# Variants of a nanobody against NTF2-related export protein

Target, NTF2-related export protein from Mesangiospermae: MAETNKGRSEEEVARAFVNHYYHLFDNDRFSLFTLYSSTSLLTFEGQKIYGVEDIFNKLKQLPFDQCRHLISTVDSQPSSMAGGCGGILVFVSGSIQLHGEDHPLRFSQTFHLVPLPQGSFFVQNEMFRLNYG

Starting nanobody (residues numbered sequentially along the chain): EVQLVESGGGVVQPGGSLRLSCAASGFTISDYALYWYRQAAGIERELIASITSPTQISYVDSVKGRFTISRDNSENTMYLQMNSLRAEDTGLYYCAALRLLSFPFDRKYWGQGTLVTVSS

The two are predicted to dock like this:
Amino acid sequence: MAETNKGRSEEEVARAFVNHYYHLFDNDRFSLFTLYSSTSLLTFEGQKIYGVEDIFNKLKQLPFDQCRHLISTVDSQPSSMAGGCGGILVFVSGSIQLHGEDHPLRFSQTFHLVPLPQGSFFVQNEMFRLNYG
Amino acid sequence: EVQLVESGGGVVQPGGSLRLSCAASGFTISDYALYWYRQAAGIERELIASITSPTQISYVDSVKGRFTISRDNSENTMYLQMNSLRAEDTGLYYCAALRLLSFPFDRKYWGQGTLVTVSS
């Protein structure tokens, strides 16, 4: 099915992105490489990781094999950018069910999706935090 | 139209080698992350190797050290060199491509597969 960007709100793009991201993470993690650029920045539990190569290495090495993300909250808002906007801030909270574990891990995660001239988006910024308590 | 065509499959004895090719048309492979998958009878298709940049190459443990993925952008072709082949390597081998920085228009493209049979 072909997708079109015509008429989509930032909320629709954000929800589509969240569904896509966690599907890839849980089922096809090596495809996550295609969402990041050389200018992307991931902060993972306080560790800053720059650029698609290092971000991808971090994500594929995480001990979250056979995990399932259960999303509780998705918030989004447009971001203002010089020269005409289109950026989207996304906040996600939920839980991660690991195979063989009785208790899921709770998490919060943010993304800043930045548009490209061809009408696509990439992850410019991302932060991930496990939530204790 | 985007196409991926695998070739190079065949029958080989255990310990032997094969080189698979994945020729792309309708797009430039330098804009894509590239993958090899294999499918044994009765089993779901599994990722075995990926190449997303000259320095970003990954393998699953079962083929690490025996298989080498590579790409030649001037020939618009990806390769899989398979050495020290084992009976469990028998299956259909598929290449796949996913365009970089293309959300929400990202669609993984698949070849039709090439058969590798490792038998004594």
């Amino acid at each position: 099915m072909a997708e079109t960007n015509k008429g989509r709100s930032e909320e629709e793009v954000a929800r589509a992105f969240v569904n896509h991201y966690y599907h890839l993470f849980d089922n096809d993690r090596f495809s996550l490489f295609t969402l990041y650029s050389s200018t992307s920045l991931l902060t993972f539990e306080g560790q800053k990781i720059y650029g698609v190569e290092d971000i991808f290495n971090k994500l594929k090495q995480l001990p979250f094999d056979q995990c399932r993300h259960l999303i509780s909250t998705v918030d989004s808002q447009p971001s203002s950018m010089a020269g005409g906007c289109g950026g989207i801030l996304v906040f996600v909270s939920g839980s991660i069910q690991l195979h063989g574990e009785d208790h899921p891990l709770r998490f919060s995660q943010t993304f800043h999706l930045v548009p490209l001239p061809q009408g696509s988006f990439f992850v410019q910024n991302e932060m991930f935090r496990l939530n204790y308590g | 139209e985007v196409q991926l065509v695998e070739s190079g499959g065949g029958v080989v004895q255990p310990g032997g080698s094969l080189r698979l090719s994945c020729a792309a048309s309708g797009f430039t492979i330098s804009d894509y992350a590239l993958y090899w998958y294999r499918q044994a009878a009765g089993i779901e298709r599994e990722l075995i190797a990926s190449i997303t940049s000259p320095t970003q190459i990954s393998y699953v443990d079962s083929v690490k050290g025996r298989f080498t993925i590579s790409r030649d952008n001037s020939e618009n072709t990806m390769y899989l060199q398979m050495n020290s082949l084992r009976a469990e390597d028998t299956g259909l081998y598929y290449c796949a491509a996913l365009r970089l920085l293309s959300f929400p228009f990202d669609r993984k493209y698949w070849g039709q597969g090439t058969l590798v049979t490792v038998s004594s």

Every structure and every effect on binding described here was predicted by computation, and none was measured.

1. Next to the starting design, which served as the first reference, the Ser58Asp variant was predicted to bind the target better. In CDR2 of the binder, Ser58 had rested against target Phe30 and formed a hydrogen bond with target Lys60. Aspartate kept the Phe30 contact, lay against the lysine and formed a salt bridge with it. Pairing opposite charges, where a neutral hydroxyl had served before, probably accounted for the gain. This variant became the reference.

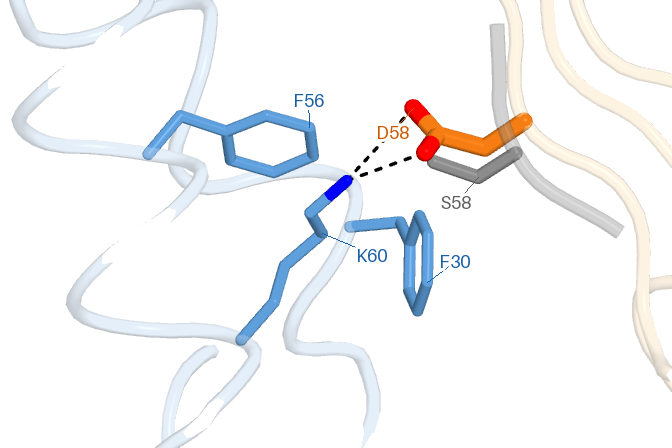
Ser58Asp is shown with the old side chain in gray, the new one in orange, and target Phe30, Phe56 and Lys60 in blue. Only one of the repeated predictions is pictured each time, with dashes for its possible hydrogen bonds; the text counts only contacts that most of the models share.

2. Given Ser53Tyr/Leu101Thr, the variant was expected to fall far short of the reference in binding. Binder Ser53, in CDR2, had touched target Phe33 and hydrogen bonded to Glu53. Binder Leu101, in CDR3, had fitted against target Tyr36, Ser37 and Phe122, while its backbone formed hydrogen bonds with Thr34 and Ser120. The variant could not be placed reliably on the target, and this comparison could not divide the loss between the two replacements. Neither was kept.

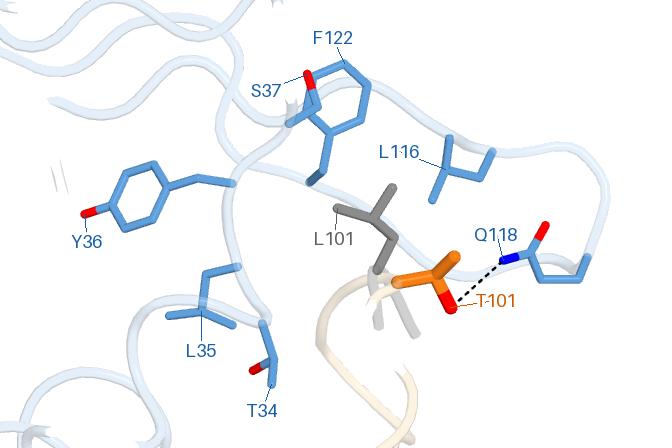
Leu101Thr is shown with target Thr34, Leu35, Tyr36, Ser37 and Phe122.

3. According to the structural model, Ser102Tyr greatly decreased binding to the target. Ser102, in the binder's CDR3, had only grazed target Thr34 and Ser120, and with tyrosine no dependable complex emerged. Such light contacts did not explain the loss, although a large aromatic ring may have been hard to accommodate in this part of the loop. Serine stayed.

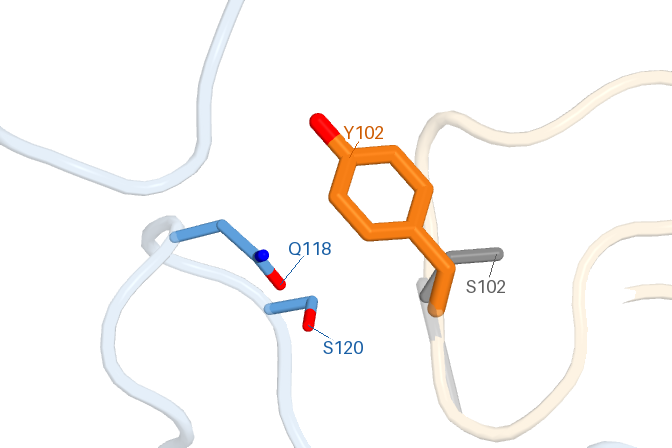
Ser102Tyr is shown beside target Gln118 and Ser120.

4. The Leu101Asp variant showed much poorer predicted binding than the reference and was dropped. Its position on the target was uncertain, so no new contacts could be assigned. Aspartate resembles leucine in outline but carries a negative charge. Setting that charge against target Tyr36, Ser37 and Phe122 would probably have stripped it of water without supplying a positive partner.

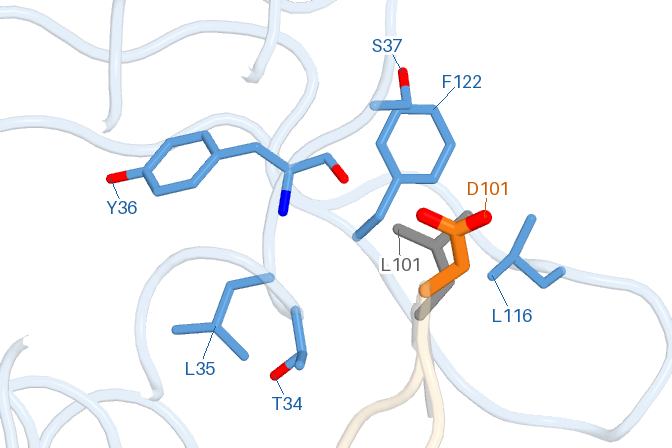
Leu101Asp is shown with target Thr34, Tyr36, Ser37, Leu116 and Phe122.

5. Compared with the reference, the Gln56Lys variant was predicted to bind far worse. Gln56, in the binder's CDR2, had lain against target Phe33 and Phe56 and hydrogen bonded to Asn57. Lysine preserved the Phe56 and Asn57 interactions, but lost Phe33 and brought a positive charge close to target Lys60. Repulsion and reduced packing were the likely causes: the same target lysine that suited an acid at binder position 58 made a poor neighbor for a base. Glutamine was retained.

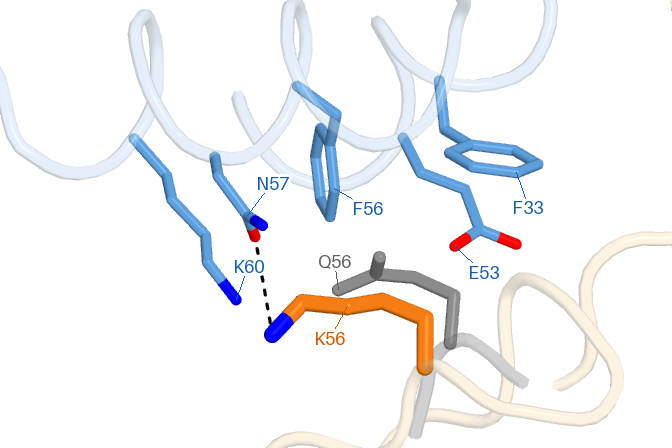
Gln56Lys is shown with target Phe33, Glu53, Phe56, Asn57 and Lys60.

6. With Leu101Thr alone, the variant was expected to fall well below the reference in binding, and it was set aside. No trustworthy bound arrangement was found, so this replacement could produce a large loss without the Ser53Tyr of variant 2. Threonine is shorter than leucine and branches at the beta carbon, next to the backbone. It may have failed to reach target Phe122, or disturbed the backbone hydrogen bonds to target Thr34 and Ser120.

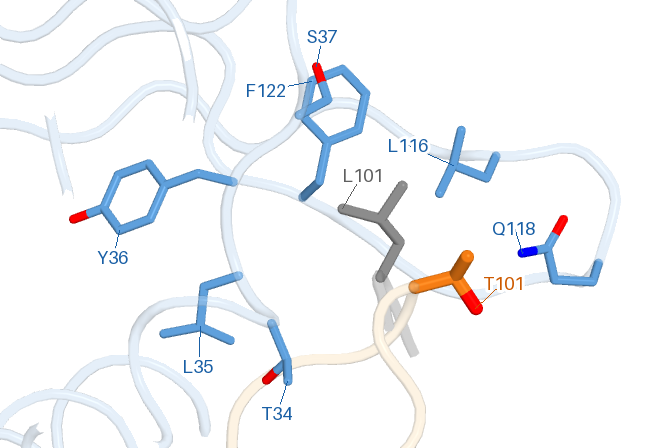
Leu101Thr is laid onto the earlier design's pose, with target Thr34, Tyr36, Ser37, Leu116 and Phe122.

7. In the structural model, Arg99Ser sharply decreased binding. Arg99, in the binder's CDR3, had made only marginal contact with target Thr34, yet the serine variant had no well-defined position on the target. The contacts did not account for this result, and a role for arginine in supporting the loop was only a possibility. The reference was unchanged.

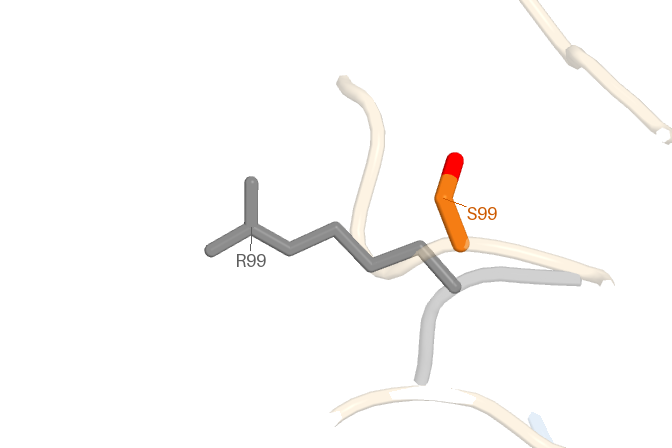
Arg99Ser is laid onto the earlier design's pose, with no target residue close enough to be drawn.

8. The Leu101Ile variant showed far poorer computed binding and was discarded. The leucine's fit against target Tyr36, Ser37 and Phe122 gave way to a complex too uncertain to interpret. Isoleucine matches leucine in size and is similarly hydrophobic, but it shares threonine's beta branch. Together, the two results suggested that branching beside the backbone was poorly tolerated here, and that hydrophobicity alone was not enough.

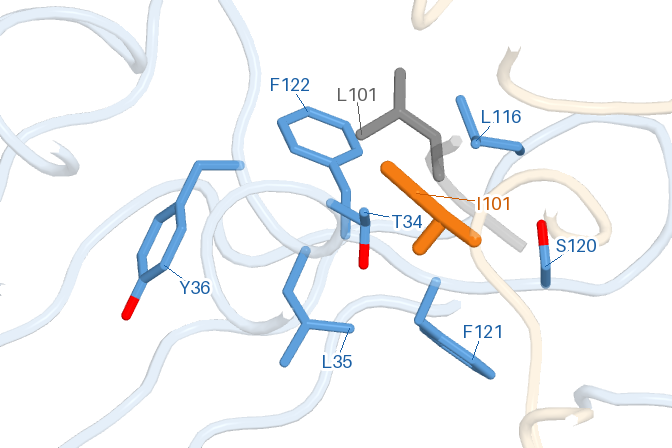
Leu101Ile is shown with target Thr34, Tyr36, Leu116, Ser120 and Phe122.

9. Next to the reference, the Pro104Gln variant was predicted to bind much worse. Pro104, in the binder's CDR3, had merely brushed target Arg8, Gly119, Ser120 and Phe121, and the variant yielded no credible complex. Direct contacts explained little. Because proline restricts the backbone, it may have helped to position the neighboring binder Phe103, which lay against a target helix. Proline was kept.

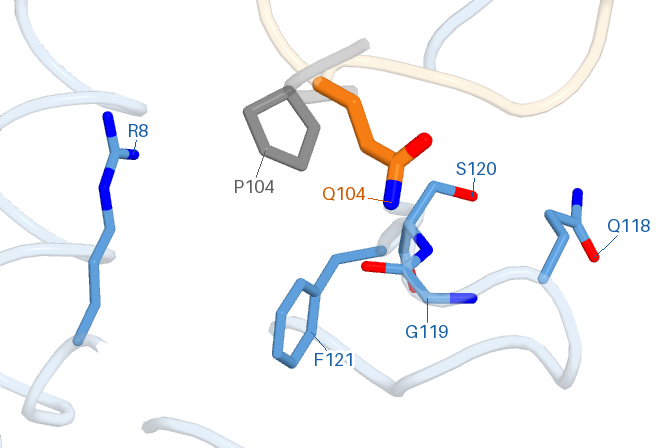
Pro104Gln is shown with target Arg8, Gln118, Gly119, Ser120 and Phe121.

10. Given Asp58Thr, the variant was expected to fall short of the reference in binding. Threonine still touched target Phe30, but offered target Lys60 a hydrogen bond in place of the aspartate's salt bridge and packing. This essentially restored the interactions of the original serine. Both hydroxyl side chains thus ranked below aspartate, which strengthened the inference that charge mattered here. Asp58 remained.

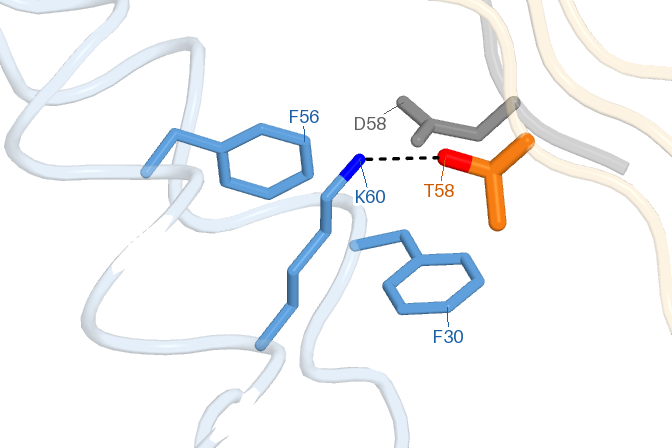
Asp58Thr is shown with target Phe30, Phe56 and Lys60.

11. According to the model, Arg99Gln decreased binding, and it was not adopted. Glutamine, like arginine, scarcely reached target Thr34, so the contacts again gave no explanation. The loss was smaller than with serine, which would fit a longer side chain preserving part of some indirect contribution from arginine.

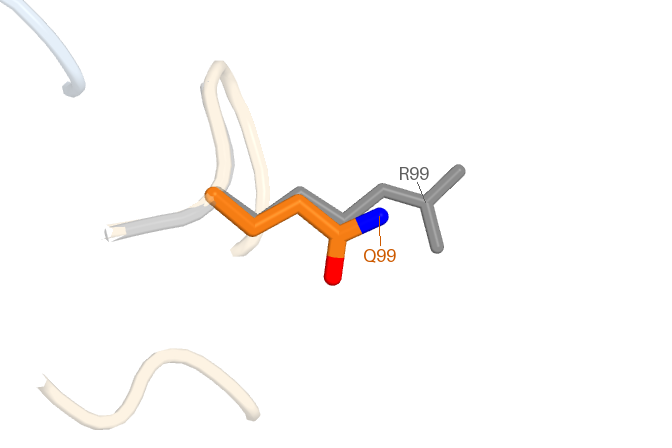
Arg99Gln is shown with no target residue near enough to be drawn.

12. The Leu101Gln/Asp106Gln variant showed better predicted binding. Binder Gln101 kept the backbone hydrogen bonds to target Thr34 and Ser120 and the contact with Phe122. It gave up packing against target Tyr36 and Ser37, but met Leu116 and added a hydrogen bond to the Tyr36 backbone. Further along CDR3, Gln106 touched and hydrogen bonded to target His20, as aspartate had, while binder Phe103 gained contact with target Val13. Like leucine, glutamine is uncharged and has no beta branch, so it plausibly fitted position 101 while putting its amide to use. Neither replacement was tested alone, however, so the credit belonged to the pair. Both joined Asp58 in the new reference.

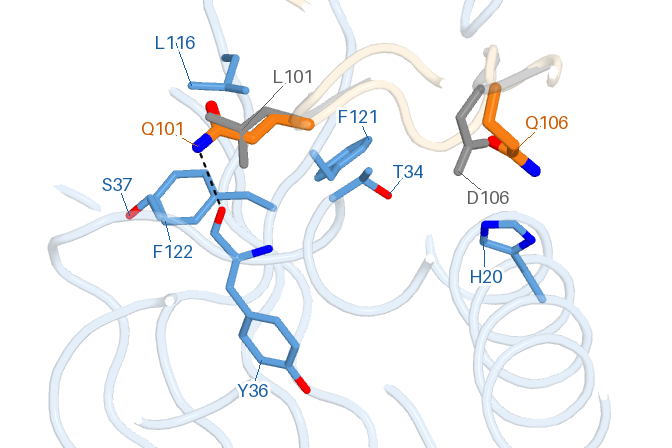
Leu101Gln/Asp106Gln is shown with target His20, Thr34, Tyr36, Leu116 and Phe122.

13. Beside this new reference, the Gln56Ile/Ser102Leu variant was predicted to bind far worse. Binder Gln56 had contacted target Phe33, Glu53 and Phe56 and hydrogen bonded to Asn57, whereas binder Ser102 had hardly met the target. No reliable placement was obtained. Isoleucine has no side-chain group for hydrogen bonding, and leucine added bulk at position 102 as tyrosine had, so either or both could have been responsible. The pair was dropped.

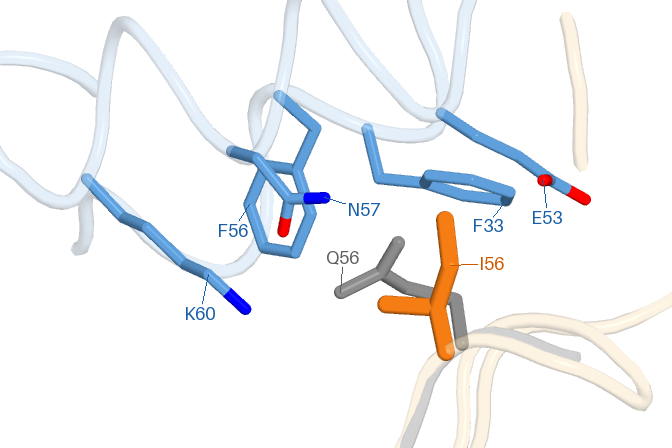
Gln56Ile is shown among target Phe33, Glu53, Phe56, Asn57 and Lys60.

14. With Phe103His, the variant was expected to trail the reference in binding by a wide margin. In CDR3, Phe103 had nestled against target Val13, Ala16, Phe17, His20 and Phe121, with a backbone-to-backbone hydrogen bond to Phe121. The histidine variant had no convincing bound structure. Its smaller, more polar ring was probably a poor match for this largely hydrophobic patch between helix and strand. Phenylalanine stayed.

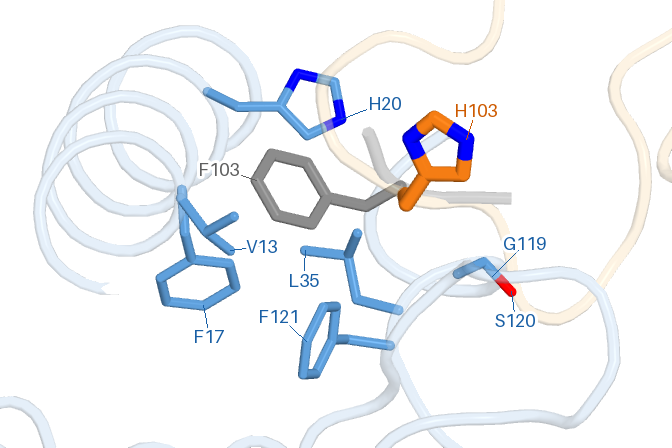
Phe103His is shown with target Val13, Phe17, His20, Leu35 and Phe121.

15. According to the structural model, Leu98Gln/Pro104Ile greatly reduced binding, and neither CDR3 replacement was kept. Binder Leu98 had rested on target Ser31 and Thr34, while Pro104 had made only glancing contacts. The variant's interface could not be defined with confidence. Losing the proline had already been costly in variant 9, so this result did not establish whether position 98 could accept glutamine.

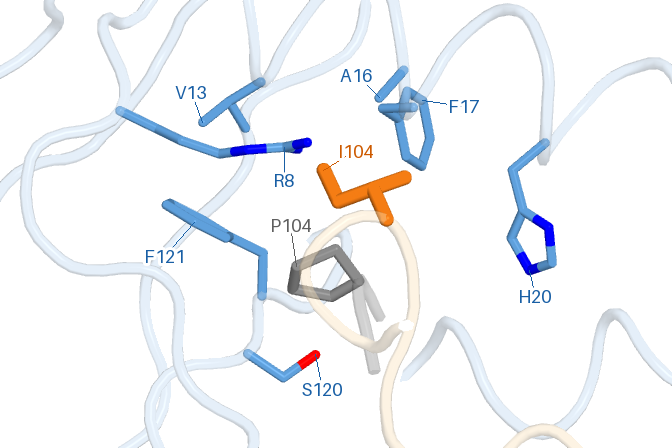
Pro104Ile is shown with target Arg8, Val13, Ala16, Ser120 and Phe121.

16. The Thr52Leu variant showed better modelled binding. In the binder's CDR2, Thr52 had touched only target Phe33, whereas leucine reached both Phe33 and Phe56. Elsewhere, binder Gln106 gained a hydrogen bond to target Thr34, while framework Tyr37 lost its hydrogen bond to target Asp28 and binder Phe103 lost contact with target Val13. Covering the two aromatic rings with a longer, nonpolar side chain probably helped to outweigh those losses. This variant became the reference.

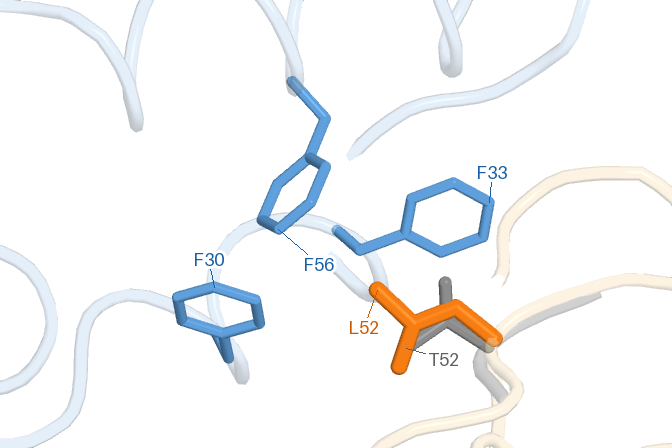
Thr52Leu is shown with target Phe30, Phe33 and Phe56.

17. Next to that reference, the Thr55His/Lys108Ser variant was predicted to bind much worse. Thr55, in the binder's CDR2, had hydrogen bonded to target Glu53. Lys108, in CDR3, had formed a salt bridge with target Asp28 and a hydrogen bond with Ser31. The variant could not be positioned with any certainty. Serine could not have maintained the salt bridge, but histidine might also have disturbed CDR2, so the cause remained unresolved. Both replacements were discarded.

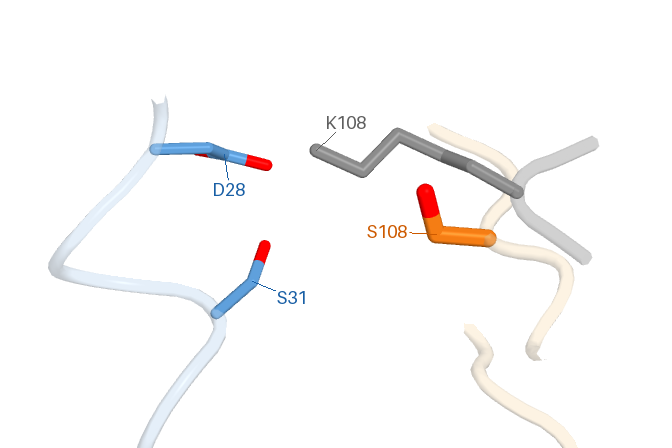
Lys108Ser is shown beside target Asp28 and Ser31.

The best design overall was variant 16, which carried Thr52Leu/Ser58Asp/Leu101Gln/Asp106Gln. It was predicted to bind far better than the starting nanobody, and its interface was modelled with confidence.

Final sequence: EVQLVESGGGVVQPGGSLRLSCAASGFTISDYALYWYRQAAGIERELIASILSPTQIDYVDSVKGRFTISRDNSENTMYLQMNSLRAEDTGLYYCAALRLQSFPFQRKYWGQGTLVTVSS

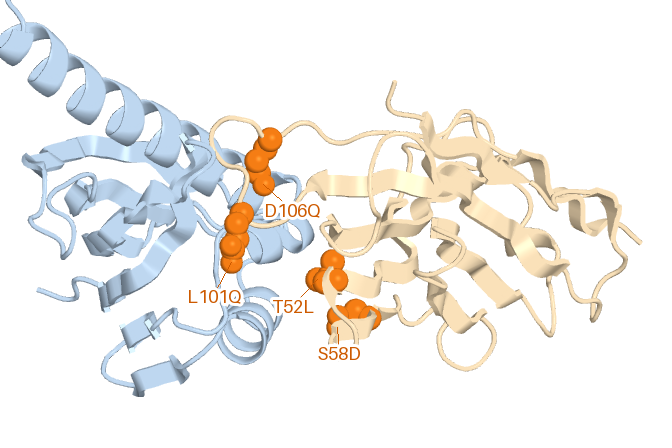
The whole final complex is shown with the target in pale blue, the binder in pale orange, and the side chains that differ from the start as orange spheres.

Taken together, the predictions favored a binder that combined nonpolar packing with well-matched polar partners. Binder Tyr35 and Leu47 covered target Phe30, and leucine was preferred to threonine at position 52, against target Phe33 and Phe56. Around this aromatic patch, the favored design had an acid at position 58 for target Lys60, a neutral amide at 56 for target Asn57, and small hydroxyl residues at 53 and 55 bonded to target Glu53.

In CDR3, the predictions favored phenylalanine at 103 against the target's hydrophobic patch, and an uncharged side chain without a beta branch at 101. Glutamine at 101 together with glutamine at 106 ranked best. Binder Leu98, Leu100 and Phe105 supplied further packing, and Lys108 paired with target Asp28, although their separate contributions were not tested.

The predictions disfavored a positive charge at binder position 56, a hydroxyl in place of the acid at 58, an acid or beta branch at 101, and histidine at 103. They also favored leaving Arg99, Ser102 and Pro104 alone: these binder residues made little contact with the target, yet every variant that altered one was predicted to bind worse.